The bacterial toxin HicA poses a mixed chemical problem at this site. Nonpolar side chains on its helices and a neighboring loop lie among acidic groups and exposed backbone. A binder has to cover the nonpolar surface while leaving the polar groups either in water or paired with suitable partners.

Target sequence: MSKQVKLLARMRASPQSVTYTELFNFCCDVFGDPRQNGTSHAVFKTPWPGDPRVNIQKSKGGKAKPYQVDQVLAAYDKLMKEADNG

Starting minibinder, 66 residues: MSREERNEMIADNVMRLMRLGIRQNDPEFARIYARAGRKVLERRAPPGQIPEMRRLAERAERVAAQ

Folding the sequences together gives this model.
Amino acid sequence: MSKQVKLLARMRASPQSVTYTELFNFCCDVFGDPRQNGTSHAVFKTPWPGDPRVNIQKSKGGKAKPYQVDQVLAAYDKLMKEADNG
Amino acid sequence: MSREERNEMIADNVMRLMRLGIRQNDPEFARIYARAGRKVLERRAPPGQIPEMRRLAERAERVAAQ
């Protein structure tokens, strides 16, 4: 089972367990280089205006913020839907 | 953002996903992303992206067939 399969499963089932680094790497793989990148914060472009946005922030213990993990999942799912619907 | 710019970005994102599925050598994800790539090719791929997108879809389909 690939890293991405395992990570997506964790994002869906246990968003609080996802590290900032894992989420950052996932966002780069899906959305490309961030348009803003700080030591504890990154912003990525999406092909749609508005929500869901892809903004991520480091939290306690090097974790991502759980609600941002959920937002990234929503953006990933929307991208797959946009590609399918056209 | 224009419709053309949106279509270009979606195609870029889908190509990234196809590259990811190929790189991880995961048949399930390679199939999912190749399907997305084929739908974009069918309907909205900007002309300049078509050759690379087709090449990636073919590669991802080969991974999916393993």

Nothing was tested at the bench; all structures and effects on binding are a model's predictions.

In the starting design, binder helix 1 ran from target P47 past V30 and D29 toward the target's N-terminus. Helix 2 ran back across target Q4, Y76, M80 and A83 to the C-terminal end. Every substitution below was made in the binder, and each variant was built from and compared with the running best, initially the starting design.

## Variant 1: N13G and L17F

Making N13G and L17F in helix 1 gave a much poorer predicted binder. Binder N13 had hydrogen-bonded to the backbone of target V30 and touched L79, while binder L17 had rested against target V30. The variant could not be placed reliably on the target. Glycine may have loosened the helix, or phenylalanine may have crowded the interface.

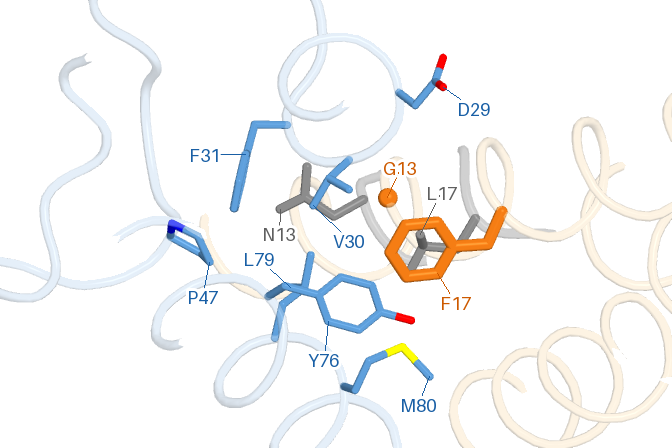
N13G and L17F near target V30 and L79, with old side chains in gray, new ones in orange and target residues in blue. In every panel, a dashed line is a polar contact in that particular model; the text goes by what most predictions agree on, which may be fewer bonds.

## Variant 2: L17E and R43L

L17E with R43L was predicted to weaken binding greatly, and no dependable complex emerged. Glutamate put a charge where leucine had met nonpolar target V30, close to acidic D29. In binder helix 2, leucine could not reproduce the hydrogen bonds from R43 to the target backbone at N85 and G86. Either change could have been costly.

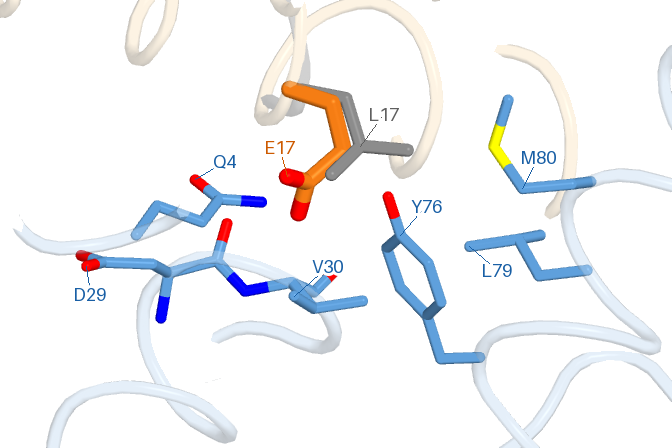
L17E laid onto the earlier design's pose, near target D29, V30 and M80.

## Variant 3: M9W and Y33W

The calculation disfavored M9W with Y33W. In helix 1, binder W9 kept methionine's contacts with target K45, T46 and P47. In helix 2, binder W33 retained a hydrogen bond to target Y76 and reached L79, but lost tyrosine's bond to target Q4. Binder N13 also lost its backbone hydrogen bond, suggesting that the larger rings disturbed the polar fit.

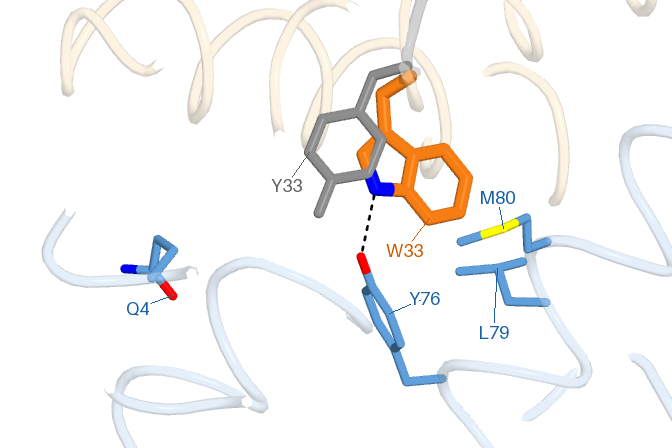
Y33W among target Q4, Y76, L79 and M80.

## Variant 4: N13W and R16Y

Together, N13W and R16Y were predicted to be strongly deleterious. The original residues sat a turn apart on binder helix 1, with N13 bonded to the target backbone and R16 lying against target D29 and G32. No trustworthy arrangement was found for the variant, so crowding by the aromatic rings is only a possible explanation.

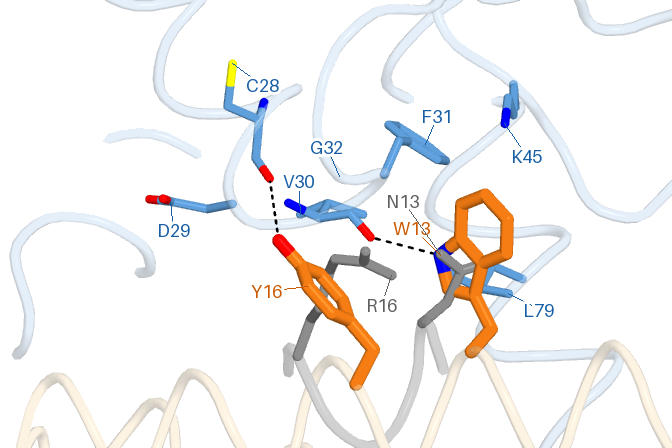
N13W and R16Y beside target D29, V30, G32 and L79.

## Variant 5: A36I

A36I, in helix 2, was predicted to strengthen binding. Alanine had only grazed target M80 and A83, whereas isoleucine packed against both. The larger aliphatic group probably filled spare room over this nonpolar patch, excluding water without burying a polar atom. A36I was carried forward into the running best.

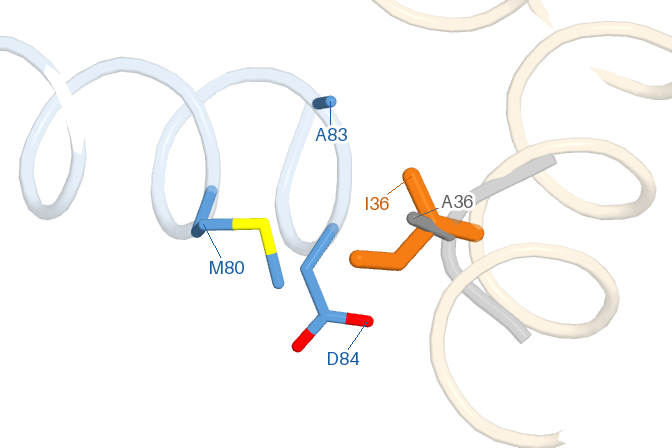
A36I beside target M80, A83 and D84.

## Variant 6: I10E and L20I

The helix 1 pair I10E and L20I was predicted to impair binding severely. Binder I10 had contacted target P47 and A83, and binder L20 had lain along target Q4 and D29. The variant's placement was uncertain. Burying a carboxylate against proline and alanine would be expensive, although the altered branching at binder position 20 may also have mattered.

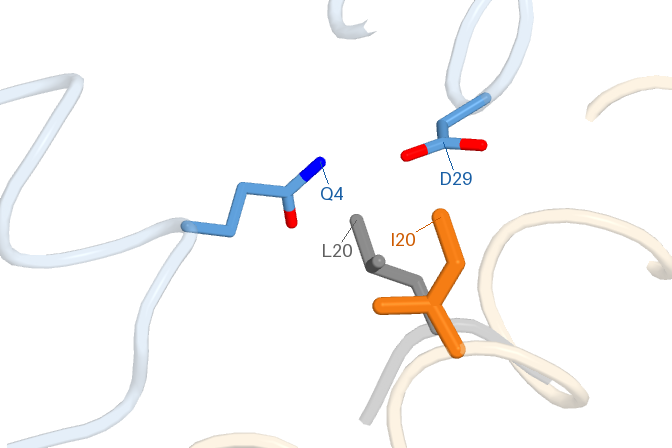
L20I near target Q4 and D29.

## Variant 7: L17M and I36E

L17M combined with I36E was heavily disfavored by the calculation, which gave no reliable binding geometry. Methionine brought a more flexible chain to the position facing target V30. Glutamate replaced the isoleucine covering target M80 and A83, and might have been repelled by nearby D84. Their separate effects were not resolved.

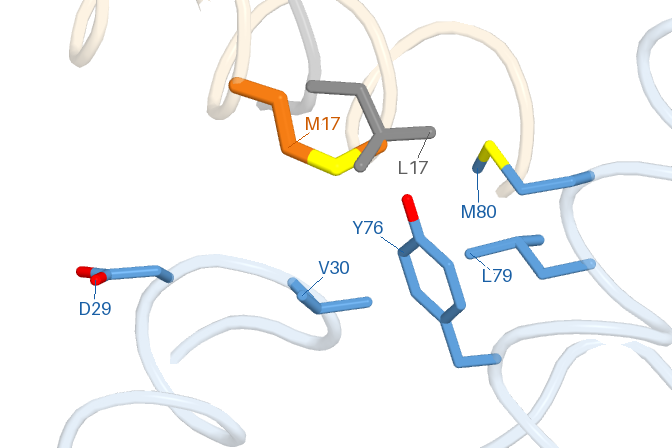
L17M near target V30, Y76, L79 and M80.

## Variant 8: M9W

On its own, M9W produced a far poorer predicted binder. Tryptophan kept target K45 and P47, left T46, and reached F31 and L79. Binder R16 gained backbone hydrogen bonds, but binder N13, R16 and L20 lost contact with target L79, G32 and Q4, respectively. The ring may have shifted helix 1. Why the penalty was smaller in variant 3, with Y33W and without A36I, is unclear.

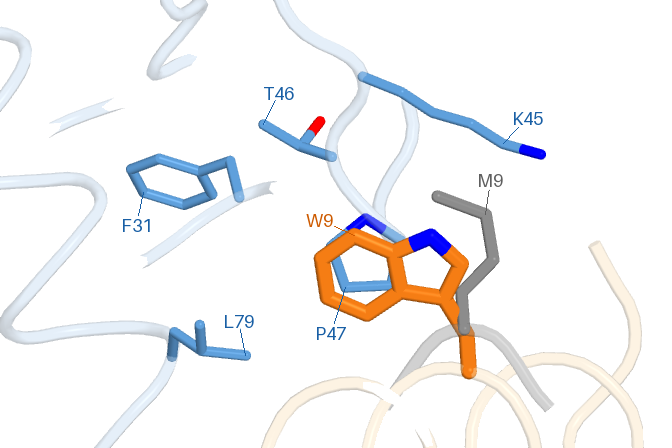
M9W among target F31, K45, T46, P47 and L79.

## Variant 9: N13S and G21A

N13S with G21A was predicted to be beneficial. Serine preserved asparagine's hydrogen bond to the target V30 backbone and its contact with L79. Binder R16 and E28 gained bonds to the backbone of target V30 and S2, respectively, although binder L17 drew away from V30.

Binder position 21 made no lasting target contact before or after. Alanine may have steadied helix 1, or the shorter serine may have eased the fit. Both substitutions joined A36I in the running best.

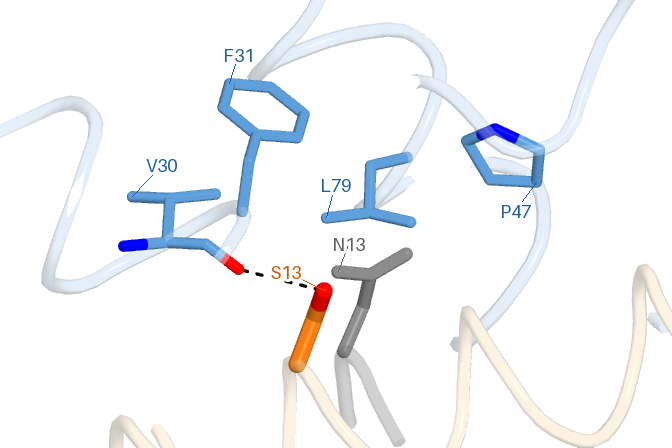
N13S near target V30, F31 and L79.

## Variant 10: I10Y

A large loss of binding was predicted for I10Y. Isoleucine had nestled against target P47, L79 and A83. Tyrosine gave up A83 and instead touched and hydrogen-bonded to target E82. This nonpolar spot seems to suit a compact aliphatic group, and a new hydrogen bond need not repay a poorer shape.

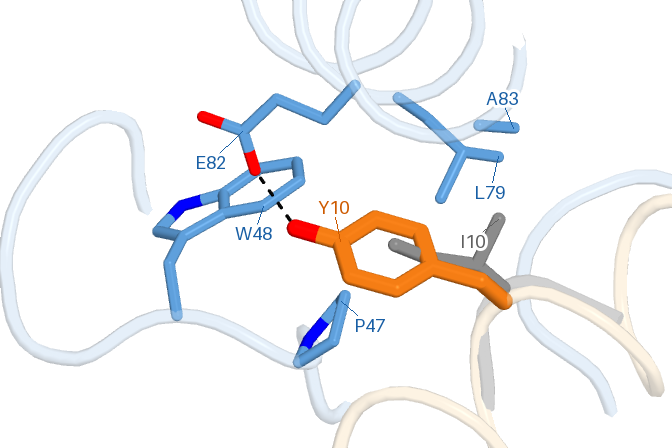
I10Y among target P47, L79, E82 and A83.

## Variant 11: R16K and R43P

The variant carrying R16K and R43P was a much poorer predicted binder. Lysine still touched target G32 but lost arginine's contact with D29 and its bond to the V30 backbone. Proline gave up the bond to the target N85 backbone and may have distorted the end of binder helix 2. Keeping a positive charge at binder position 16 did not preserve its contacts here.

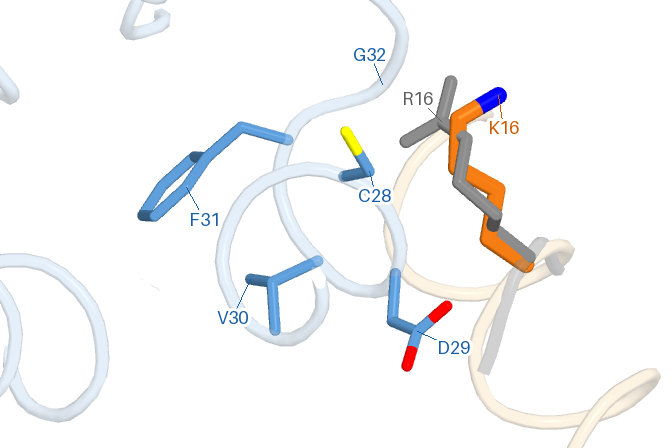
R16K beside target D29, V30 and G32.

## Variant 12: E5D

E5D was predicted to be neutral. Neither acid, near the start of binder helix 1, made a persistent contact with the target, so shortening the chain probably changed little at the interface. The substitution was not kept.

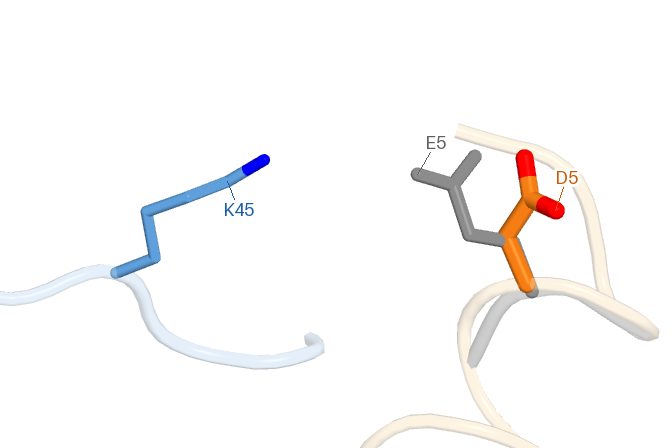
E5D shown with target K45.

## Variant 13: L17S and K39Q

Pairing L17S with K39Q was predicted to weaken binding sharply. Binder L17 had lightly brushed target D29, V30 and M80, whereas serine brushed only D29. In helix 2, binder K39 had lain against target D84, which glutamine scarcely reached. Reduced nonpolar cover, loss of a positive charge beside an acid, or both could account for the result.

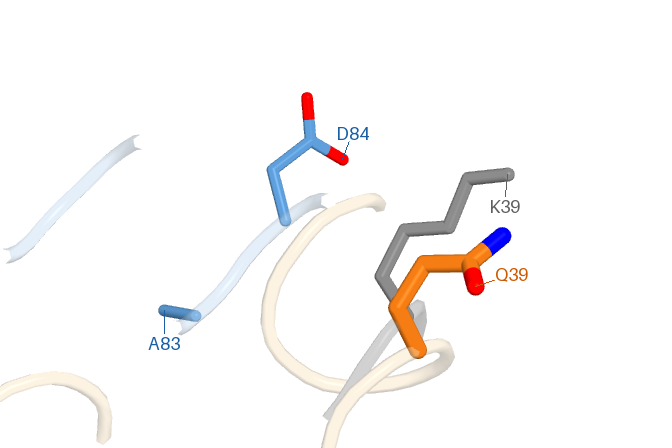
K39Q near target A83 and D84.

## Variant 14: I36W

The calculation strongly disfavored I36W. In the running best, binder I36 now lay mainly against target D84. Tryptophan contacted target M80 and A83 as well, while the salt bridge to D84 passed from binder R35 to K39. Read alongside A36I, this suggests a size optimum, with isoleucine filling a space too tight for an indole ring.

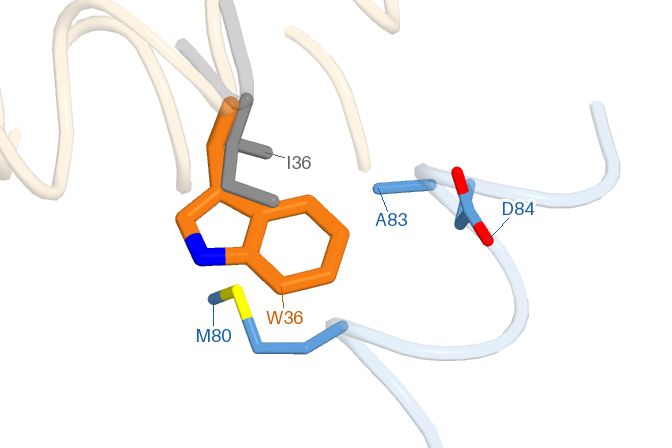
I36W beside target M80, A83 and D84.

## Variant 15: L17P

L17P was predicted to be highly deleterious. Proline retained faint contact with target D29 and V30 but not M80, and binder L20 and E28 lost their interactions with target Q4 and S2, respectively. Proline lacks the amide hydrogen needed within a helix, so distortion of helix 1 is a plausible cause.

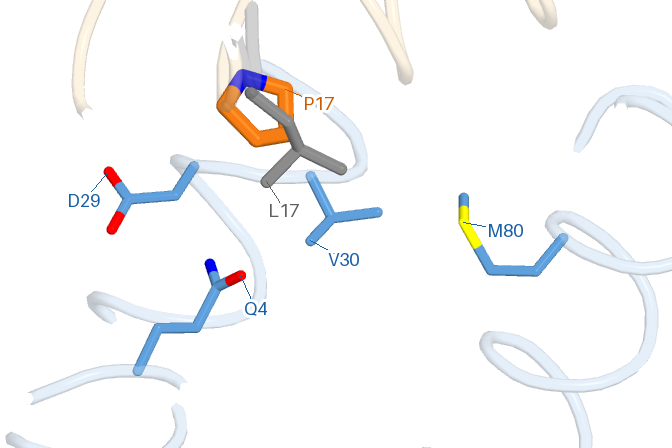
L17P near target Q4, D29, V30 and M80.

## Variant 16: L17V and E28D

L17V and E28D together were predicted to impair binding greatly. Valine actually met target V30 and M80 more fully than leucine had. Early in binder helix 2, however, aspartate lost glutamate's contacts with target M1 and V5 and its bond to the S2 backbone. Binder R16 lost its backbone bond too, and R35 its salt bridge. Aspartate's shorter reach or valine's lower helix propensity may have contributed.

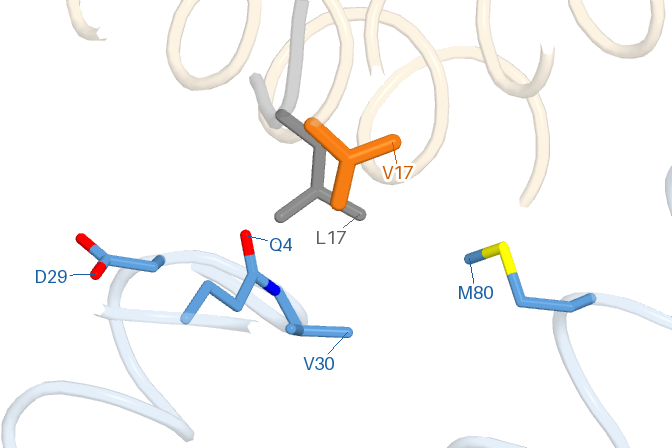
L17V near target D29, V30 and M80.

## Variant 17: S13T and R44F

With S13T and R44F, the design became a far poorer predicted binder. Threonine kept serine's interactions and added packing against target V30. In the binder loop after helix 2, phenylalanine traded arginine's bond to the target E82 backbone for contact with A83 and G86. Binder R6, I10 and L20 each lost packing, hinting that helix 1 had moved, but the contacts did not single out a cause.

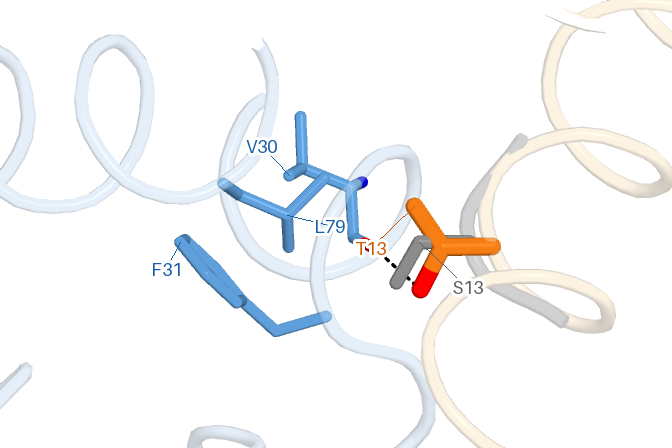
S13T beside target V30, F31 and L79.

## Variant 18: S13P and R44E

S13P with R44E was strongly disfavored by the calculation, and its position on the target could not be established. The replaced residues had hydrogen-bonded to the target backbone at V30 and E82. Proline may have bent helix 1, while glutamate would have brought negative charge toward the target's acidic C-terminal region.

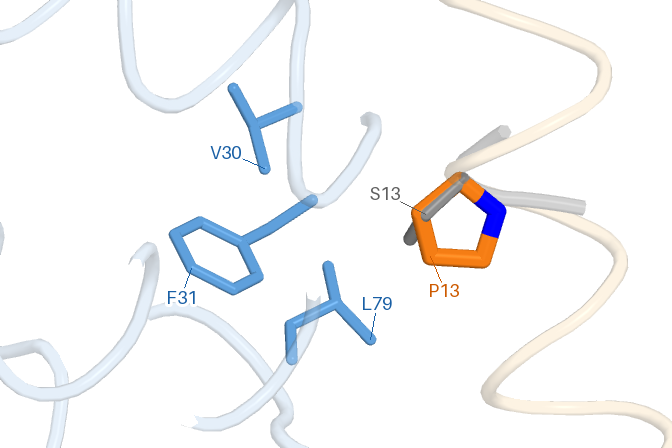
S13P near target V30, F31 and L79.

## Variant 19: F29V and R44M

F29V with R44M was predicted to improve binding. In helix 2, valine maintained phenylalanine's contact with target Q4. Methionine gave up the bond to the target E82 backbone and lay against G86. Binder L17 regained target V30 and binder Y33 again hydrogen-bonded to target Q4, while binder R6, L20 and D26 lost some packing. The smaller valine may have let its neighbors settle, though neither substitution was tried alone. Both were kept.

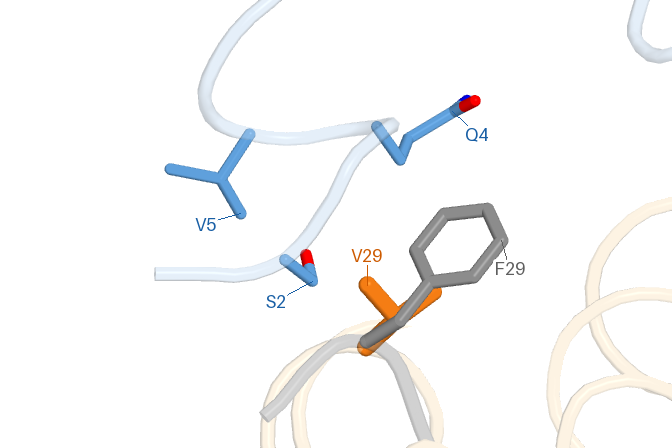
F29V beside target S2, Q4 and V5.

## What the target wants from a binder

The overall best design was variant 19, carrying N13S, G21A, F29V, A36I and R44M. It was a far better predicted binder than the starting design.

Final sequence: MSREERNEMIADSVMRLMRLAIRQNDPEVARIYARIGRKVLERMAPPGQIPEMRRLAERAERVAAQ

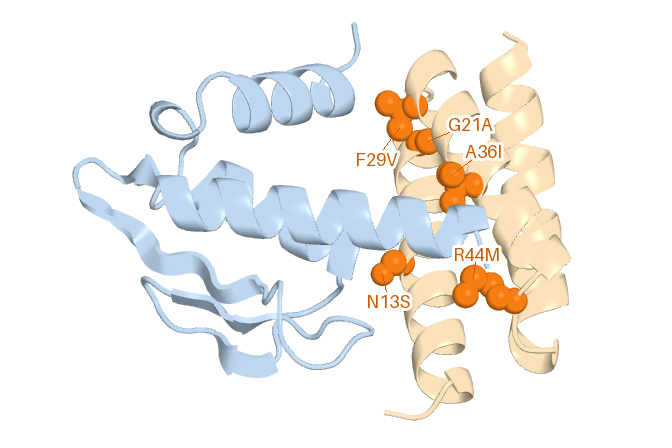
The whole final complex, with the target in pale blue, the binder in pale orange and side chains that differ from the start as orange spheres.

The predictions favor moderately sized nonpolar side chains at the center of the interface. Binder M9 covered target K45 to P47, binder I10 met target P47, L79 and A83, and binder L17 faced target V30. Isoleucine at binder position 36, beside target M80, A83 and D84, was the only gain traced to a single substitution. Valine at binder position 29 and methionine at 44 were favored as a pair.

Around these, the predictions favor polar groups that reach the target's backbone and acids. A small hydrogen-bonding serine at binder position 13, introduced with alanine at 21, shared the target V30 backbone with binder R16. Binder E28 and R43 reached the backbone at opposite ends of the target chain, and binder Y33 bonded to target Q4 and Y76. Binder R35 and K39 supplied positive charge near target D84. Support for these polar roles came from modelled contacts and paired substitutions, so their individual worth is less certain.

The predictions argue most directly against large aromatics at binder positions 9, 10 and 36, and against proline at 17. Paired substitutions also caution against acids at binder positions 10, 17 and 36, and against proline at 13 and 43. Several disfavored variants gained new contacts, so the predictions appear to favor side chains that fit the available space and leave the helices intact over those that simply touch more of the target.